# Changing a nanobody against a DUF3846 protein

The nanobody covers a surface of strands and loops where acidic side chains mingle with tyrosines and other hydrophobic residues. This surface belongs to the target, a DUF3846 domain-containing protein from Eubacteriales.

Target sequence: MKVLMVEPGKSPYAAEIESGLKSLQAAVGGDIQAVYPYEDPVALICNEEGKLMGLPLNRALFDDDGHIYDIVSGNFLIVGLGEEDFTDLSPDLMEKYGEQFKYPEKFARIAGEIIAVKQPATNEHREKPMMHHSGPDL

Starting nanobody: ELQLVESGGGLVQAGGSLTVSCAASGRTSGIRVMGWSRQAPGKERELVAVIIARVLKIYADTVKGRFTISRDNAKNTLYLQMNSLKPEDTAMYYCAAQLAGSRSRYYWGQGTQVTVSG

In silico complex, binder last:
């Protein structure tokens, strides 16, 4: 099963993993949670207890109004949705979400708001860091 | 502001078929999950079927092979085709929807009664 792997502090990469629950659990390091933050036929698979385990903050999720409603902790995957199960992430969606998550995020609280601060892409050409970076590197 | 209105319930003989519909209006953009639940008298509400991201369909074991969920995105309408109906399918059928960013909050319709007589 072809997936997009997104690790804290890193740019995403394409991977091929075995289908099934055990492979997904191994990828996130525990019991899985599936969430559906996007209109595309994809699922975001993350660690169900990632916040309780103190896993590093990874990427923000945004509501329809553009506000952060969640921050995913630890590794997560983007997988395709079939009619009855998870499936291969299509090449077009692999490219789309690879670009969407290209820049790692760090988080800061500024004036009571949580802000996601983009970081340079990893293993890419050299780009300047985000000038307004703050918050812990988890 | 998201509103869900069910219709198409009624009385049907055992072995018969019925389609119930759910019309969504108001804030319909960003619907990620839609589904049907049912509640029989004296029982807890139970999940019947869901459709996720317009693609993934999940059914309760008690209805697999008999019921079909579908969504017409142009009309913002959810359907439940119920075939081979049994008296045990008698219940109030509720439409539900979840928006992006509303990770545990569902919007519910008023329900439509389905009664299956033997």

All structures and binding outcomes here are computed, and none has been tested experimentally. Numbering is sequential along each chain, with no antibody scheme. Every change is in the nanobody's binding loops (CDRs), and each variant is built from and compared with the reference, the best design so far.

## R32D

R32 in CDR1 rests against target Y36, Y38 and E39 and hydrogen-bonds to the Y38 backbone. Is R32D good or bad for binding?

Prediction: Bad. No reliable pose emerges. Aspartate probably cannot replace arginine's reach or hydrogen-bond donation, and it brings negative charge near target E39.

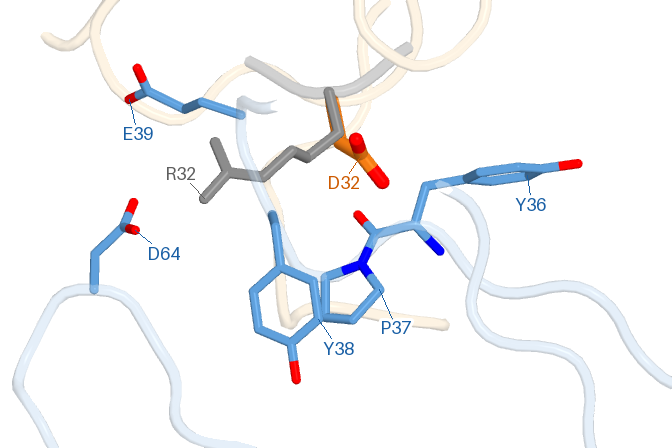
R32D overlaid on the reference pose, with the old side chain gray, the new one orange, and target residues including Y36, Y38 and E39 blue. Throughout, dashed lines are the polar contacts of just the one model drawn; the text follows the consensus of the predictions, so the two can differ.

## S29D and R32E

S29 in CDR1 has no lasting target contact, while R32 engages target Y36, Y38 and E39. Do S29D and R32E bring a gain in affinity?

Prediction: No, they reduce it. The nanobody's placement is uncertain. Added acids may suit this acidic surface poorly, though their effects cannot be separated.

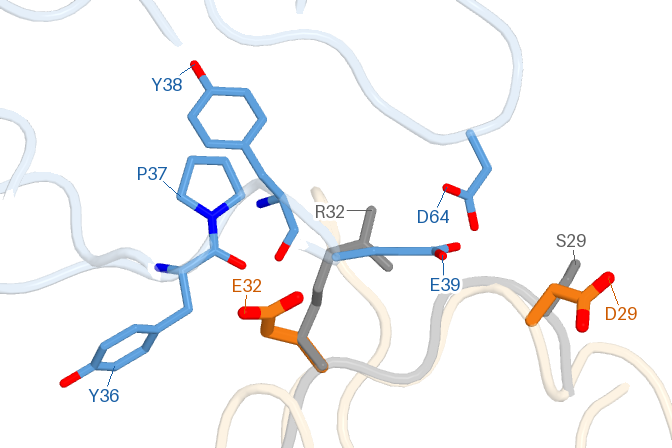
S29D and R32E overlaid on the reference pose, near target Y36, Y38, E39 and D64.

## R32K

Would R32K, which keeps the positive charge beside target Y36, Y38 and E39, compromise the nanobody's hold?

Prediction: Yes, it likely would. The model finds no convincing pose. Charge alone seems insufficient; arginine's flat tip, with several hydrogen-bond donors, probably matters too.

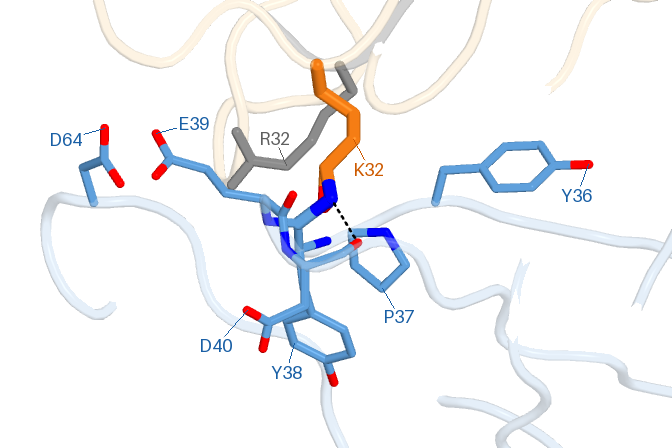
R32K beside target Y36, Y38, E39 and D40.

## S29N and R32E

S29 lacks a steady partner, whereas R32 bonds to the target's Y38 backbone. Does S29N with R32E improve, impair or maintain binding?

Prediction: It likely impairs binding. The pose is unresolved. Both R32E variants fare worse, whether position 29 is acidic or neutral, which suggests the missing arginine is responsible.

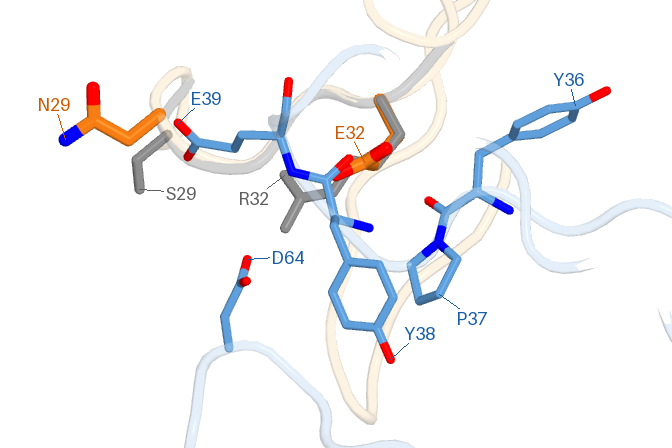
S29N and R32E overlaid on the reference pose, near target Y36, Y38 and E39.

## A53Y and L56N

In CDR2, A53 grazes target D40, P41 and L81, while L56 lies against target E84 and D85. Is binding tighter or looser after A53Y and L56N?

Prediction: Looser. No dependable contacts can be assigned. Tyrosine may crowd its site, asparagine may lose leucine's packing, or both.

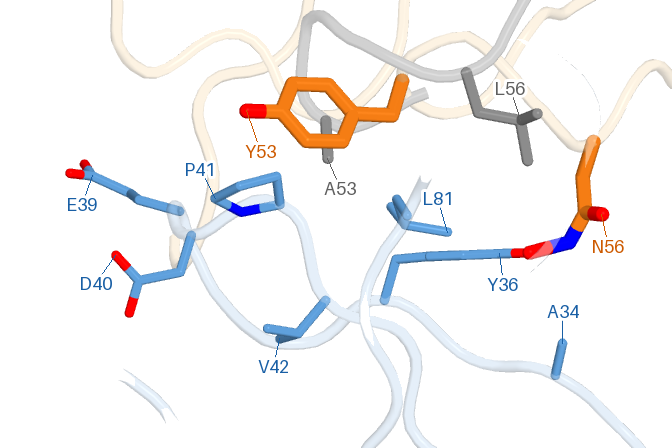
The A53Y and L56N variant, with target Y36, D40, P41 and L81.

## L56S

L56 leans on target E84 and D85. Does L56S tend to improve or spoil binding?

Prediction: It tends to spoil it. The pose becomes uncertain. Even acidic residues offer carbon atoms for packing, and small, polar serine probably covers them poorly.

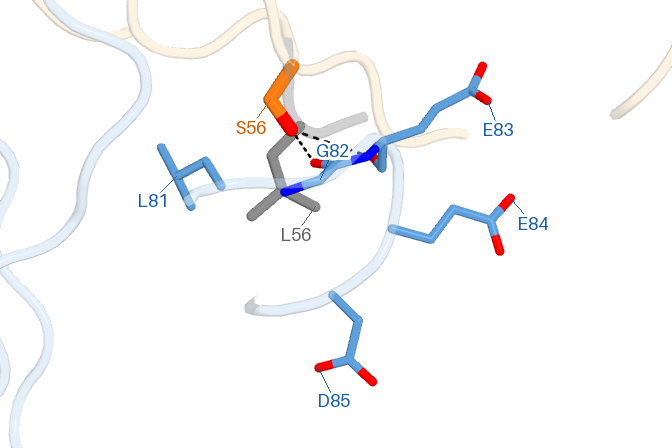
L56S beside target L81, E84 and D85.

## R27T and L56N

R27 in CDR1 brushes target D64, and L56 contacts target E84 and D85. Are R27T and L56N together good or bad for binding?

Prediction: Bad. No clear pose results. Losing leucine is a plausible cause, given L56S, but R27T may contribute.

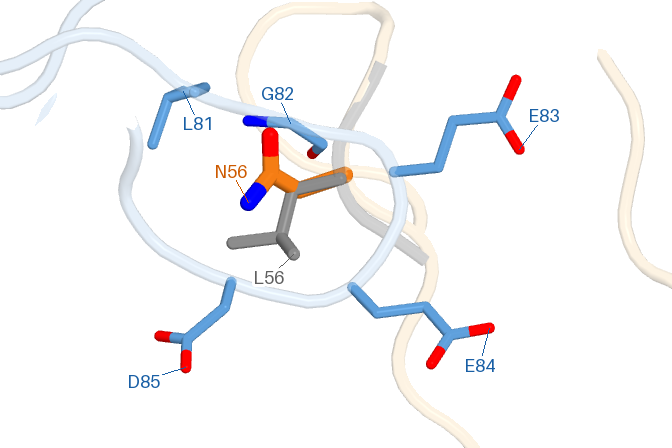
L56N overlaid on the reference pose, beside target L81, E84 and D85.

## G30S and A53V

G30 in CDR1 only skims target D64, as A53 does target D40, P41 and L81. Do G30S and A53V raise affinity?

Prediction: Yes, greatly. S30 hydrogen-bonds to target D64, and V53 nestles against target Y36, P41 and L81. Valine plausibly fills hydrophobic space that alanine leaves open, but either change could drive the gain. Both carry forward into the new reference.

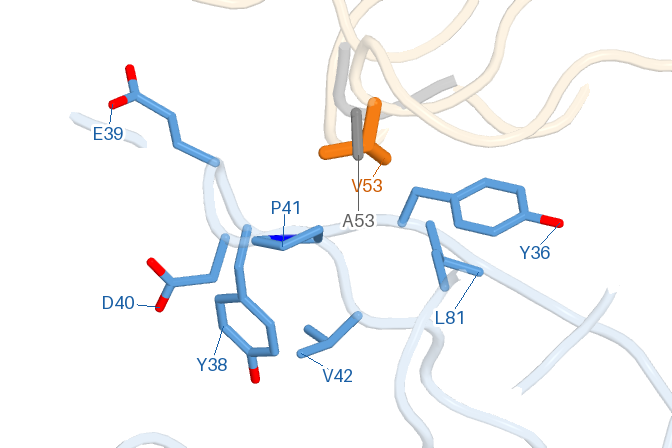
A53V among target Y36, P41 and L81.

## L56M and R105K

L56 sits against target E84 and D85, while R105 in CDR3 has no consistent contact. Would L56M with R105K compromise the hold?

Prediction: Yes, probably severely. The model cannot place the nanobody reliably. Flexible methionine may lack the branched shape this site needs, though an effect of R105K remains possible.

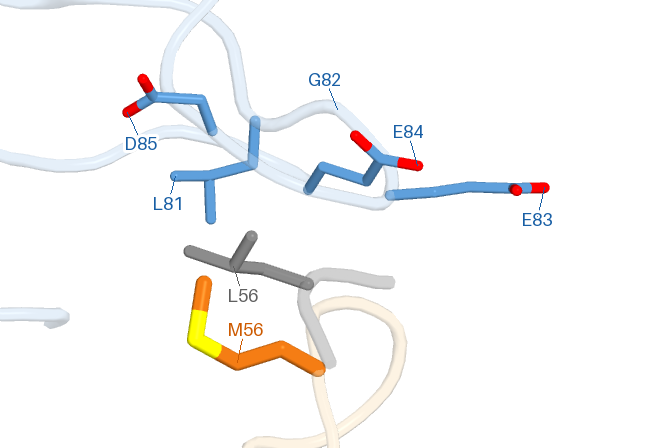
L56M beside target L81, E84 and D85.

## S30R and R32I

S30 bonds to target D64. R32 contacts target Y36, Y38 and E39, now bonding to both tyrosines' backbones. Do S30R and R32I improve, impair or maintain binding?

Prediction: They likely impair it. R30 forms salt bridges with target E39 and D64, while I32 keeps only the Y36 packing. The bridges apparently fail to make up for the lost contacts.

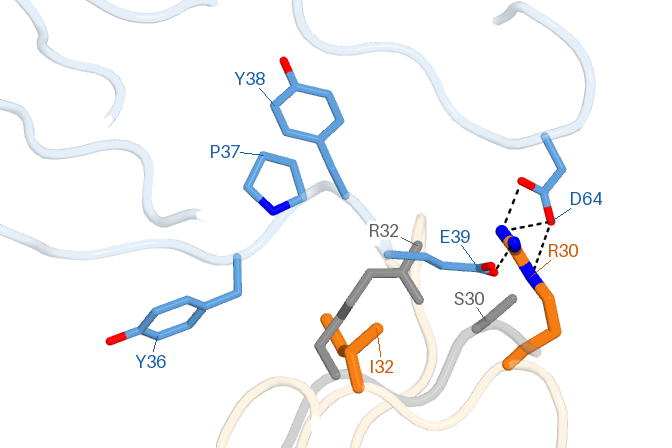
S30R and R32I with target Y36, Y38, E39 and D64.

## S29T and Q98R

S29 now lightly touches target E39, and Q98 in CDR3 has no stable target partner. Is binding tighter or looser after S29T and Q98R?

Prediction: Tighter. T29 still just brushes target E39, and R98 grazes target A34 and Y36. Elsewhere, nanobody A100 gains a backbone hydrogen bond to target Y69. CDR3 may settle more favorably, but the changed residues' own contacts explain little. This variant becomes the reference.

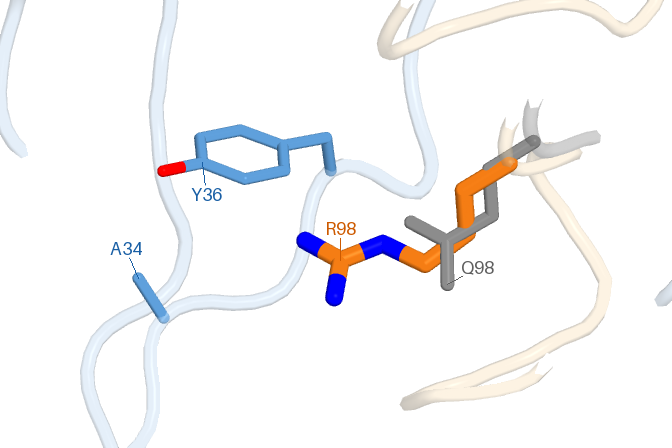
Q98R near target A34 and Y36.

## L56N and S102M

L56 now fits against target L81, E84 and D85, while S102 in CDR3 skims target Y69. Do L56N and S102M tend to improve or spoil binding?

Prediction: They tend to spoil it badly. No trustworthy pose remains. Lost leucine packing would fit the earlier variants, although S102M is not tested alone.

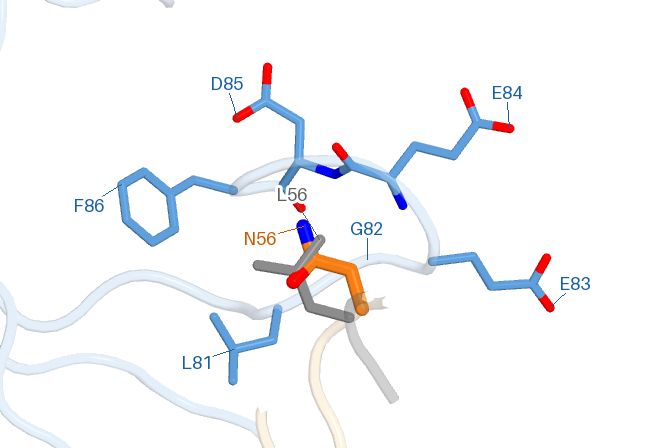
L56N overlaid on the reference pose, near target L81, E84, D85 and F86.

## R32G and R103K

R32 bonds to the target's Y36 and Y38 backbones. R103 in CDR3 contacts target Q33 and V35, hydrogen-bonds to Q33 and forms a salt bridge with D70, near the target's like-charged K51. Are R32G and R103K good or bad for binding?

Prediction: Very bad. The pose is undetermined. Removing the R32 side chain is the likelier cause, since lysine at 103 at least preserves charge.

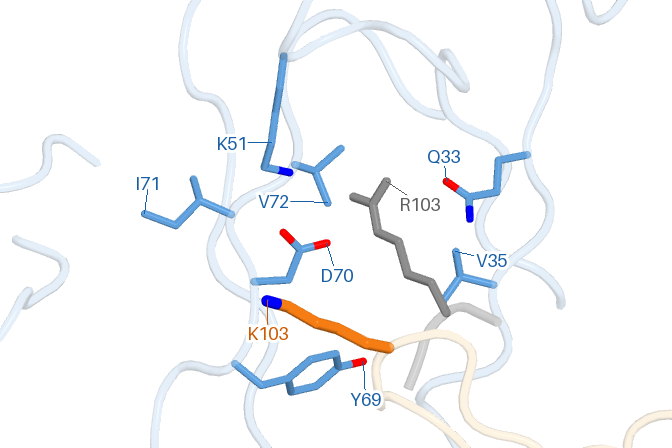
R103K overlaid on the reference pose, with target Q33, V35, K51 and D70.

## I52L

I52 in CDR2 presses against target Y36. Is I52L a gain-of-affinity change?

Prediction: No, it sharply reduces affinity. The model yields no firm pose. Leucine has the same size but branches farther from the backbone, so the fit probably depends on exact shape.

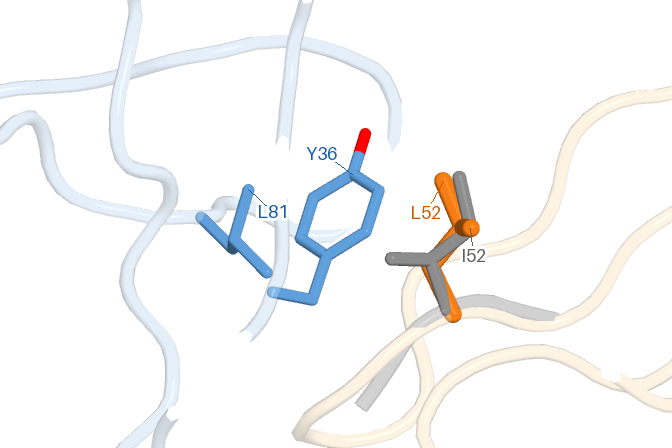
I52L overlaid on the reference pose, beside target Y36 and L81.

## R103S

R103 engages target Q33, V35 and D70, close to target K51. Would R103S compromise the hold?

Prediction: Unlikely; the hold stays about the same. S103 makes no lasting contact, and nanobody A100 loses its bond to target Y69. Relief of repulsion from target K51 may offset these losses. The reference keeps R103.

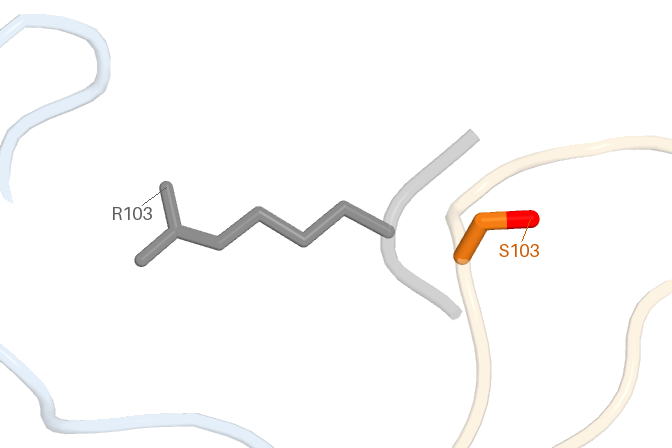
R103S, with the reference nanobody overlaid on the variant's pose and no target residue close enough to draw.

## G101H

G101 in CDR3 makes only glancing contact with target Y69. Does G101H improve, impair or maintain binding?

Prediction: It likely improves binding. H101 lies against target D63 and Y69, and nanobody R98 gains a hydrogen bond to the target's A34 backbone. The ring's added packing and this bond seem to outweigh two losses: S30's bond to target D64 and V53's packing against target P41. The change is kept.

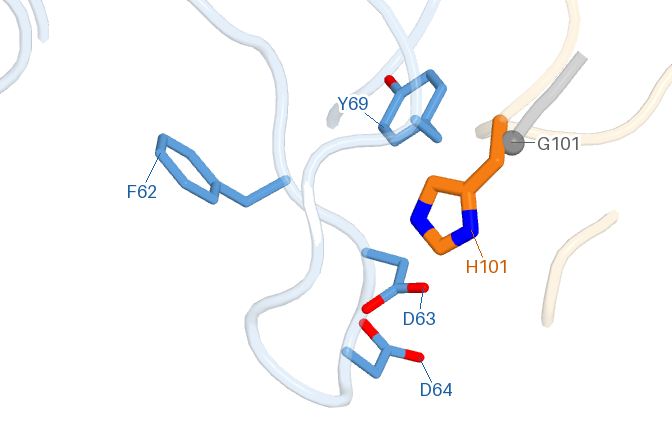
G101H with target F62, D63, D64 and Y69.

## What this target wants from a binder

The best design combines S29T, G30S, A53V, Q98R and G101H. It is predicted to bind far better than the start, with a confidently modeled interface.

Final nanobody: ELQLVESGGGLVQAGGSLTVSCAASGRTTSIRVMGWSRQAPGKERELVAVIIVRVLKIYADTVKGRFTISRDNAKNTLYLQMNSLKPEDTAMYYCAARLAHSRSRYYWGQGTQVTVSG

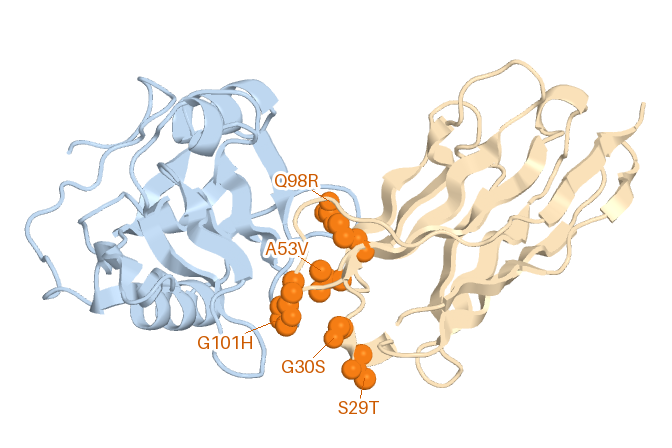
The final complex, with the target pale blue, the nanobody pale orange and side chains that differ from the start as orange spheres.

The predictions favor surrounding target Y36 with nanobody R32, V33, I52, V53 and R98. Position 32 prefers arginine, which both packs and bonds to the target backbone. CDR2 favors branched hydrophobic residues: isoleucine at 52, valine at 53 and leucine at 56. Beside them, nanobody V55 meets target G82, and K57 pairs backbone to backbone with target E83.

In CDR3, the models favor histidine at 101 against target D63 and Y69. Arginine at 98, like valine at 53, is supported only as part of a paired change. R103 makes many contacts, yet serine serves about as well.

The predictions argue against replacing R32, even with lysine, against small polar residues at 56, and against assuming that similar hydrophobic side chains are interchangeable at 52 or 56.